Scientist: The target is a DUF465 domain-containing protein from Pannonibacter: MHQKLVALRVRHAILDAKIEREARRPHTDTIRLTALKKLRLRLKEQITQVEREFFRKEPRGNGMVRA

The starting antibody Fv, numbered sequentially along each chain, is: VH: EVQLQQSGAELVKPGASVKLSCTASGFSVRDNEIHWVKQRPEQGLEWIGRIILEYDDIRYDPKFQGKATITADTSSNSAYLQVSSLTSEDTAVYYCAREDFVTLTFDYWGQGTSVTVSS VL: DIQMTQTTSSLSASLGDRVTISCRASQDIGKALNWYQQKPDGTVKLLIYYASNLHSGVPSRFSGSGSGTDYSLTISNLEQEDVATYFCQQTRYYPLTFGGGTKLEIK

Folding the sequences together gives this model.
Amino acid sequence: MHQKLVALRVRHAILDAKIEREARRPHTDTIRLTALKKLRLRLKEQITQVEREFFRKEPRGNGMVRA
Amino acid sequence: EVQLQQSGAELVKPGASVKLSCTASGFSVRDNEIHWVKQRPEQGLEWIGRIILEYDDIRYDPKFQGKATITADTSSNSAYLQVSSLTSEDTAVYYCAREDFVTLTFDYWGQGTSVTVSS
Amino acid sequence: DIQMTQTTSSLSASLGDRVTISCRASQDIGKALNWYQQKPDGTVKLLIYYASNLHSGVPSRFSGSGSGTDYSLTISNLEQEDVATYFCQQTRYYPLTFGGGTKLEIK
């Protein structure tokens, strides 16, 4: 679904901005920053999975289908 | 159900300190970022700082370092803002707000606490 | 610090009008831009996040656009309840900063 992919990309972009915002101070809490980076990776994996499902499915008029 | 309830209006003298409270309902202050914002009538909104209680992580705008102190405690489910060495420039409405992790927005705001510093 | 500028401090319009409120950042903020509505009684509510995404429960007559340094909030089909002050906020860099606000009145 195009709308689902757009939503995931927005969430990833927002988390990416948060990580950059938090990383700019001298005594950044590395435990918290690492937890945020792990969440960003999980979002990227979800995006990749949805992209593979969307692009593997040729248009058929009933949603995404794997080739 | 999600609410931030702030303490009542304050009338205080120059040089004193004031401690404002912000009590959460429907969520835990331990698990959420609480931010503080100052609004003077002609100055708009100024971000003071925020606390992430779970990580004991407190961040201030440098302009408020030493002027403002943000704390929070789980037992009362509240965050606090102390403003010290009060002057007329501290006369403002002070808001607390929750920053939503997913959207990076202040999705819930308290009703505001008016602080008046009078000589 | 990122300076957020709303050049129009007050705006007067009629019921049913379409208005656009501008917000400019002093440097690229990567769409990390939110819009808030503050009613005359002081109540503050989120309208738009990440430049163009409508917050849950906000009427669809509100929309946001922009990228880089230039952003805008559009309110179509103005209603009496839209009388408020509108603030933009950048969340890319600490300290978080707000625009000076645009007060909307219905004439």
């Amino acid at each position: 679904m195009h709308q689902k992919l757009v939503a995931l990309r927005v969430r990833h972009a927002i988390l990416d901005a948060k990580i950059e915002r938090e990383a700019r101070r001298p005594h950044t809490d590395t435990i918290r920053l690492t937890a945020l980076k792990k969440l960003r990776l999980r979002l990227k994996e979800q995006i990749t999975q949805v992209e593979r499902e969307f692009f593997r499915k040729e248009p058929r008029g009933n949603g995404m289908v794997r080739a | 159900e999600v609410q931030l309830q702030q303490s009542g209006a304050e009338l205080v003298k120059p040089g004193a300190s004031v401690k404002l409270s912000c009590t959460a309902s429907g969520f835990s202050v331990r698990d959420n970022e609480i931010h503080w914002v100052k609004q003077r009538p002609e100055q708009g909104l100024e971000w003071i700082g925020r606390i992430i209680l779970e990580y004991d992580d407190i961040r201030y705008d440098p302009k408020f370092q030493g002027k403002a102190t943000i704390t929070a405690d789980t037992s009362s489910n509240s965050a606090y803002l102390q403003v010290s060495s009060l002057t007329s420039e501290d006369t403002a409405v002070y808001y607390c707000a929750r920053e939503d992790f997913v959207t990076l927005t202040f999705d819930y705001w308290g009703q505001g606490t008016s602080v008046t510093v009078s000589s | 610090d990122i300076q957020m500028t709303q050049t129009t401090s007050s705006l007067s319009a009629s019921l049913g009008d379409r208005v656009t409120i501008s917000c400019r950042a002093s440097q690229d903020i990567g769409k990390a831009l939110n819009w808030y509505q503050q009613k005359p009684d002081g109540t503050v509510k989120l309208l738009i996040y990440y430049a163009s995404n409508l917050h849950s429960g906000v009427p669809s007559r509100f929309s946001g656009s922009g990228s880089g340094t230039d952003y805008s909030l559009t309110i179509s089909n103005l209603e009496q309840e839209d009388v408020a002050t509108y603030f933009c906020q950048q969340t890319r860099y600490y300290p978080l900063t707000f625009g000076g606000g645009t007060k909307l009145e219905i004439k």

Colleague: All structures and binding effects here are computed predictions, with no laboratory measurement behind them.

Scientist: What does light L96I, in CDR-L3, do?

Colleague: The calculation is indifferent, so the starting design remains the template. Leu96 rests against target Arg21, which isoleucine only grazes. Heavy Phe101 also loses several target contacts, without apparent cost.

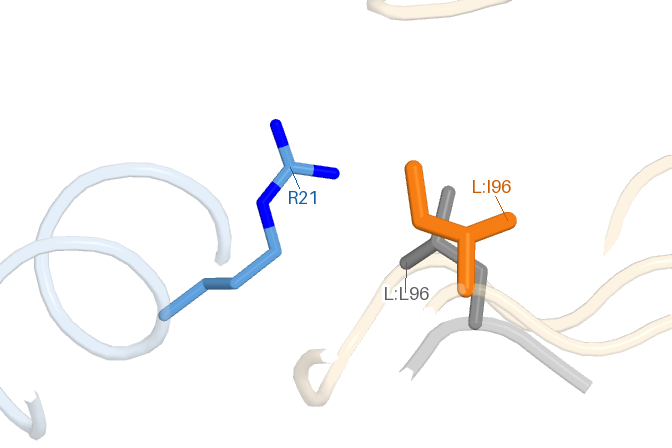
Light L96I beside target Arg21, with the old side chain gray, the new one orange and the target blue. In every panel, a dashed line is a polar contact in that particular model; a bond that most other predictions lack is treated as absent in the text.

Scientist: How about heavy E33T in CDR-H1 with heavy I58R in CDR-H2?

Colleague: The pair is strongly disfavored by the calculation and is dropped. Glu33 forms salt bridges with target Lys18 and Arg32, while Ile58 just brushes target Arg25. The variant cannot be placed reliably. Removing an acid and adding a base plausibly suits this positive patch poorly, but their effects aren't separated.

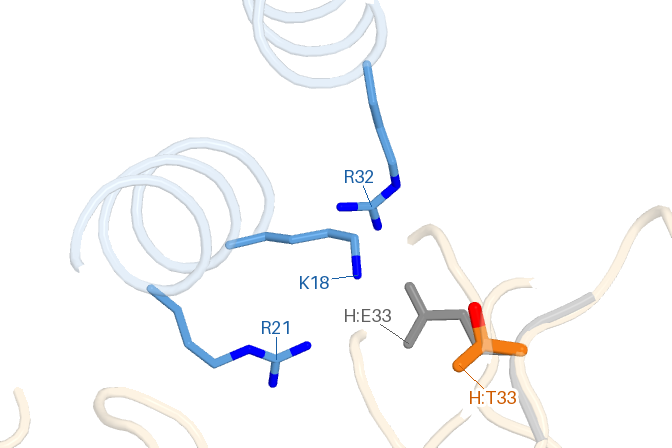
Heavy E33T, overlaid on the template's pose, with target Lys18, Arg21 and Arg32.

Scientist: And heavy R59W in CDR-H2 with light R92K in CDR-L3?

Colleague: That is a predicted gain, and both enter the template. Arg59 lies against target Arg25, positive beside positive, whereas tryptophan covers Arg25 and Pro26 without that charge. Lys92 keeps arginine's salt bridge to target Glu20 and, in this model, sits clear of the charge on target Arg24. Less repulsion may explain it, though neither substitution can be credited alone.

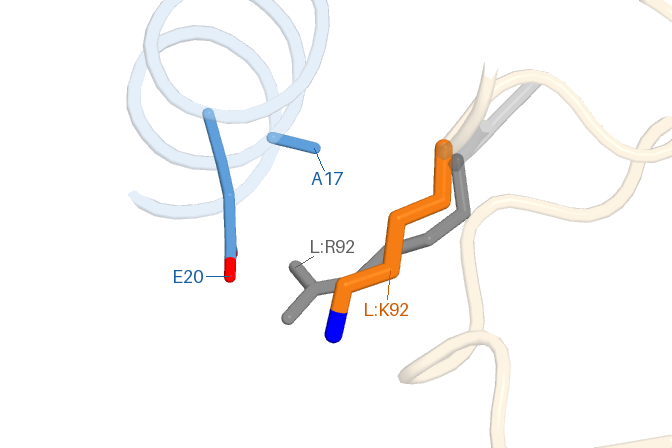
Light R92K with target Ala17 and Glu20.

Scientist: What follows from light N53Y, in CDR-L2?

Colleague: No real change is predicted, so Asn53 stays. Asparagine scarcely reaches target Val10, and tyrosine settles against it, but that extra contact seems to add little.

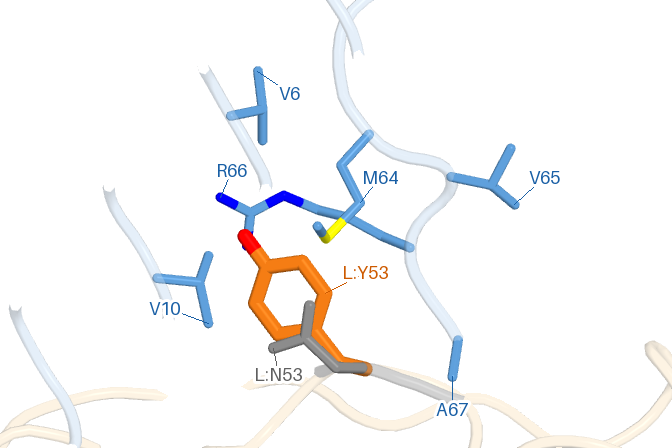
Light N53Y with target Val6, Val10 and Met64 through Ala67.

Scientist: Next is light A32N, in CDR-L1.

Colleague: This is expected to be a stronger binder and becomes the template. Alanine grazes target Ala17, and asparagine grazes both Ala17 and Ile14. Such faint contacts hardly explain the result. Light Lys92 gains a backbone hydrogen bond to target Arg24, so the effect may be indirect.

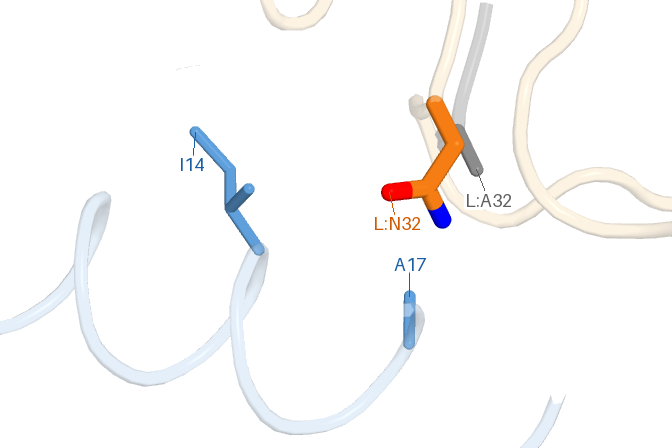
Light A32N with target Ile14 and Ala17.

Scientist: What about heavy Y55Q and W59E, both in CDR-H2?

Colleague: Predicted binding is about level, and neither is kept. Glutamine lies against target Arg32 as tyrosine does. Glu59 gives up tryptophan's contact with target Pro26 but adds a salt bridge to Arg25. Neither position appears to require a ring, although opposing effects could be cancelling.

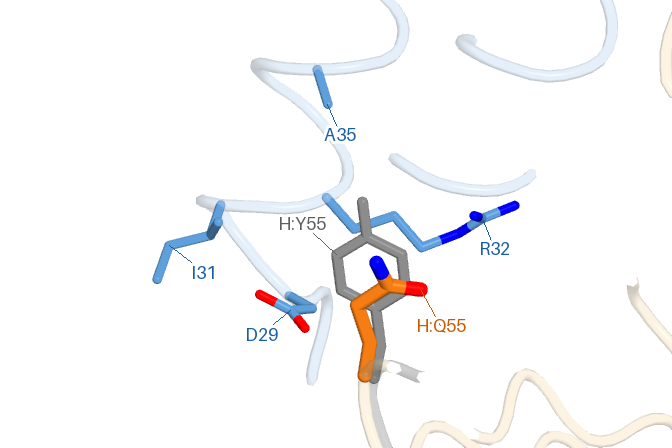
Heavy Y55Q with target Asp29, Ile31, Arg32 and Ala35.

Scientist: Does light K31S, in CDR-L1, make a difference?

Colleague: It is neutral in the calculation, and the template is unchanged. Neither lysine nor serine makes lasting contact with the target, which probably explains why.

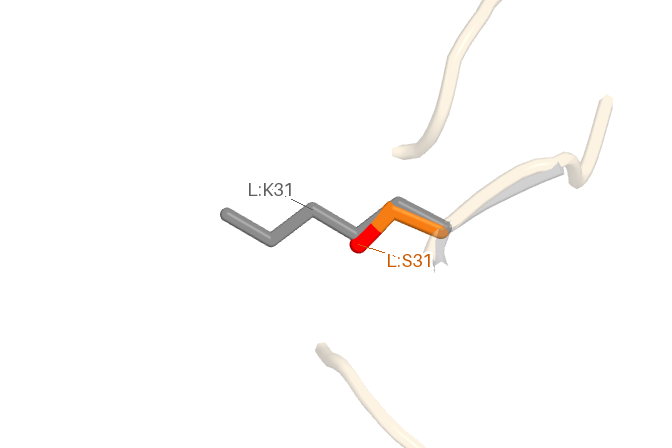
Light K31S, with no target residue near enough to draw.

Scientist: And light Y50T, in CDR-L2?

Colleague: That brings a large predicted loss, so Tyr50 stays. Its ring spreads over target Val10, Ala13 and Ile14, a hydrophobic patch on a helix. The shorter threonine only skims Val10 and Ile14, suggesting that the patch needs a broad, largely nonpolar side chain to cover it.

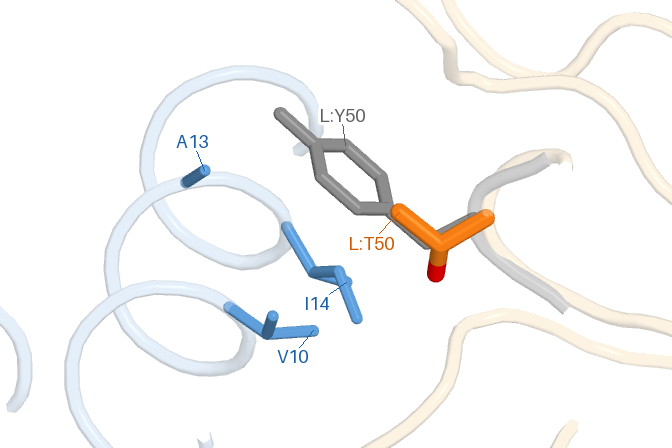
Light Y50T with target Val10, Ala13 and Ile14.

Scientist: What happens with heavy E33Q?

Colleague: It is expected to be a much weaker binder and is set aside. Glutamine has nearly glutamate's shape but cannot form its salt bridges to target Lys18 and Arg32, and the model finds no dependable arrangement for the complex. With the earlier threonine variant, this points to a need for negative charge here, even with target Glu22 nearby.

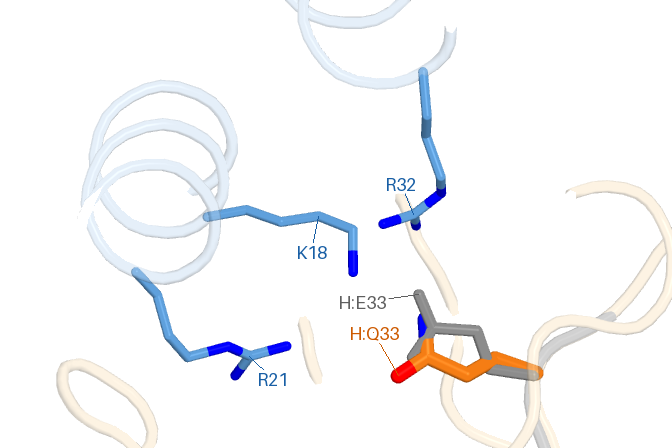
Heavy E33Q, overlaid on the template's pose, with target Lys18, Arg21 and Arg32.

Scientist: Take heavy W59L together with heavy L104W, in CDR-H3.

Colleague: They come out roughly even with the template in the prediction and aren't retained. Leu59 keeps contact with target Arg25 but loses Pro26. Trp104 adds target Leu15 and Leu39 to leucine's contacts with Ile14 and Lys18, while heavy Glu99 loses its salt bridge to target Arg21. The added packing may simply offset the losses.

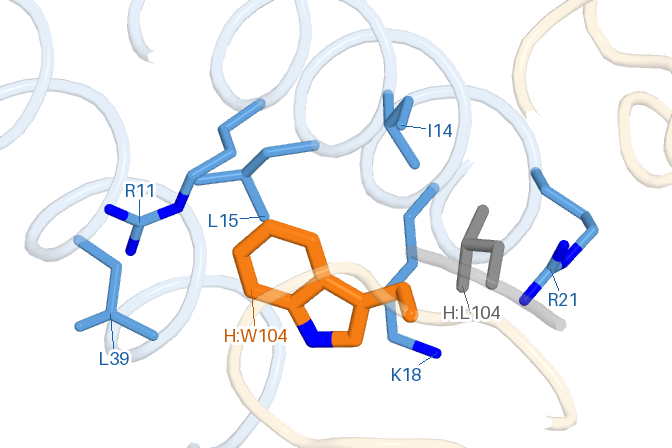
Heavy L104W with target Arg11, Ile14, Leu15, Lys18, Arg21 and Leu39.

Scientist: How does heavy I52D, in CDR-H2, fare?

Colleague: It is favored by the calculation and joins the template. Isoleucine merely leans on target Arg32, whereas aspartate keeps that contact and adds a salt bridge. Heavy Asp57 now pairs with Arg32 too. Surrounding this arginine with acids seems to outweigh losing the bridge between heavy Glu99 and target Arg21.

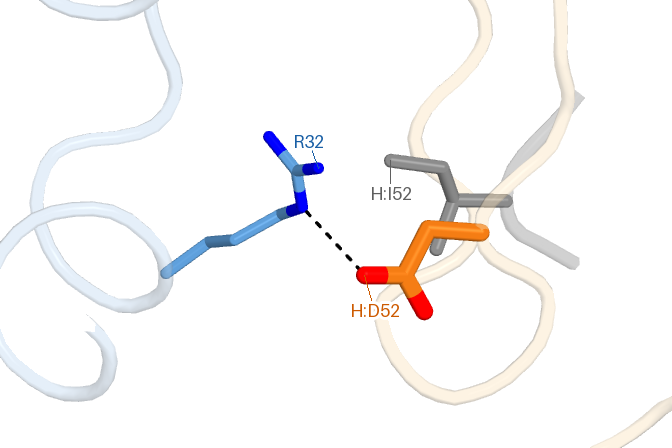
Heavy I52D with target Arg32.

Scientist: What of light Y49N, in the framework, with light K92Q?

Colleague: The predicted loss is large, and both are discarded. Tyr49 lies against target Ile14, which asparagine hardly reaches. Gln92 meets target Ala17, but it trades the Glu20 salt bridge for a hydrogen bond and loses the backbone bond to Arg24. Heavy Asp57 also loses its bridge to target Arg32. Thinner hydrophobic cover and lost charge pairing could each contribute.

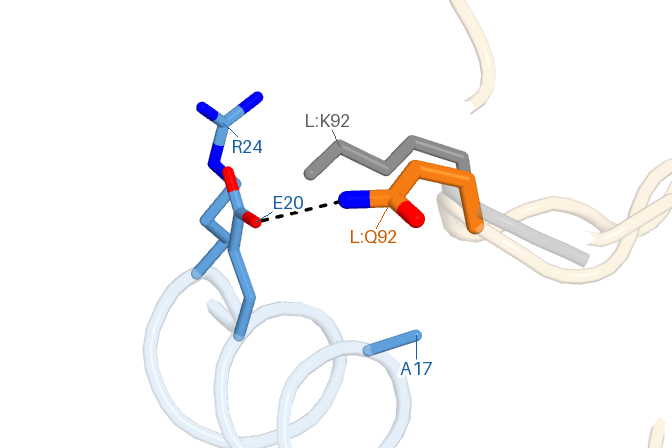
Light K92Q with target Ala17, Glu20 and Arg24.

Scientist: And heavy D57Y, in CDR-H2, with heavy L104Y?

Colleague: The calculation disfavors them, so the template holds. Asp57 forms salt bridges with target Arg25 and Arg32, while tyrosine offers only packing and a hydrogen bond with Arg25. Tyr104 touches target Ile14, Leu15 and Lys18, just as leucine now does. The missing acid is the likelier cause, though this step doesn't isolate it.

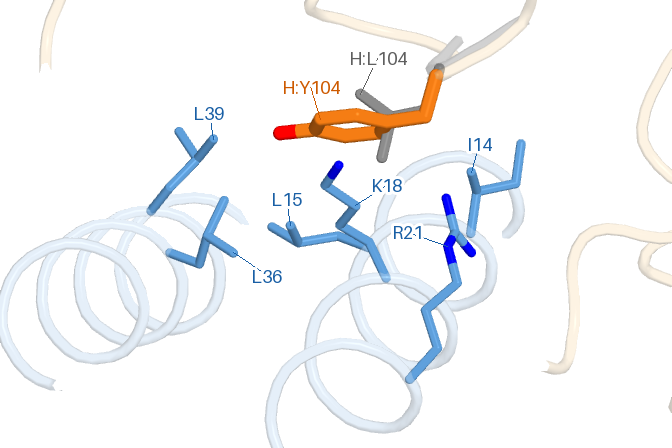
Heavy L104Y with target Ile14, Leu15, Lys18, Arg21, Leu36 and Leu39.

Scientist: What about heavy T103G, in CDR-H3, with light Y50Q?

Colleague: This variant is expected to be a far weaker binder and isn't carried forward. Thr103 has only glancing contact with target Ile14, whereas Tyr50 covers Val10, Ala13 and Ile14. The variant's position on the target is too uncertain to read new contacts. Losing the ring fits the Y50T result, but glycine might also loosen the heavy-chain loop.

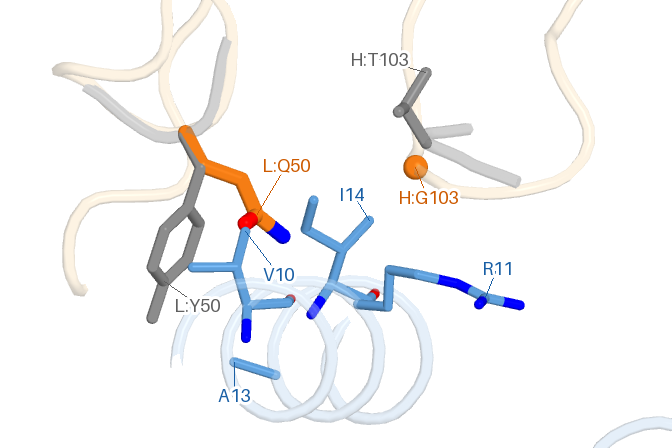
Light Y50Q and heavy T103G, overlaid on the template's pose, with target Val10, Arg11, Ala13 and Ile14.

Scientist: And heavy D57N?

Colleague: That is a predicted loss, so Asp57 stays. Asparagine hydrogen-bonds to target Arg25 and Asp29 and still touches Arg32, but the salt bridges are gone. Pairing with those arginines evidently matters more than escaping repulsion from target Glu22 and Asp29, which fits the tyrosine variant too.

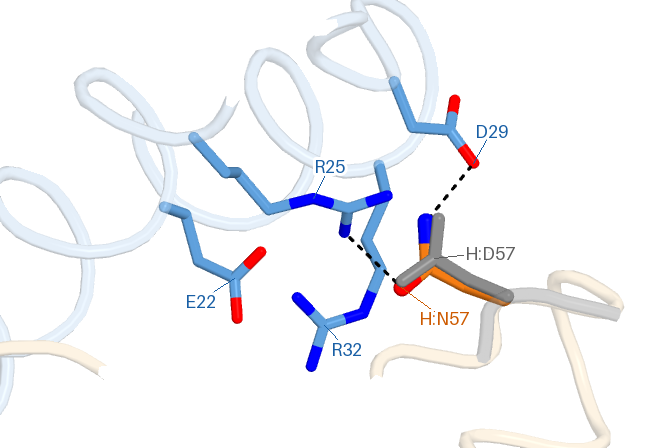
Heavy D57N with target Glu22, Arg25, Asp29 and Arg32.

Scientist: Which design comes out best overall?

Colleague: The one with heavy I52D and R59W plus light A32N and R92K. It is expected to be a much stronger binder than the start, and its interface is modelled with confidence: VH: EVQLQQSGAELVKPGASVKLSCTASGFSVRDNEIHWVKQRPEQGLEWIGRIDLEYDDIWYDPKFQGKATITADTSSNSAYLQVSSLTSEDTAVYYCAREDFVTLTFDYWGQGTSVTVSS VL: DIQMTQTTSSLSASLGDRVTISCRASQDIGKNLNWYQQKPDGTVKLLIYYASNLHSGVPSRFSGSGSGTDYSLTISNLEQEDVATYFCQQTKYYPLTFGGGTKLEIK

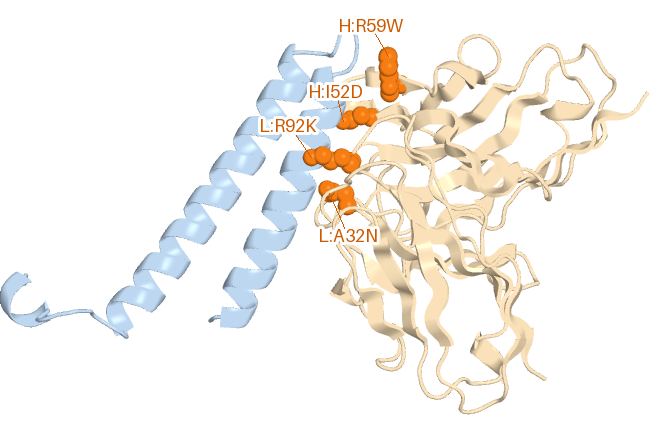
The final complex, with the target pale blue, the binder pale orange and the substituted side chains as orange spheres.

Scientist: So what does this target want from a binder?

Colleague: The predictions favor acids facing its basic residues: heavy Glu33 for target Lys18 and Arg32, heavy Asp52 for Arg32, and heavy Asp57 for Arg25 and Arg32. They also favor a broad ring, light Tyr50, over target Val10, Ala13 and Ile14.

Evidence from paired substitutions is less certain. It supports keeping light Tyr49 against target Ile14, lysine at light 92 opposite target Glu20, and a side chain without positive charge at heavy 59, beside target Arg25. Asparagine is favored over alanine at light 32, for unclear reasons.

The predictions argue against neutralizing heavy 33 or 57, even with a similarly shaped amide, and against replacing light Tyr50 with a smaller polar residue. Added bulk at light 53 or heavy 104 shows no predicted benefit in these variants.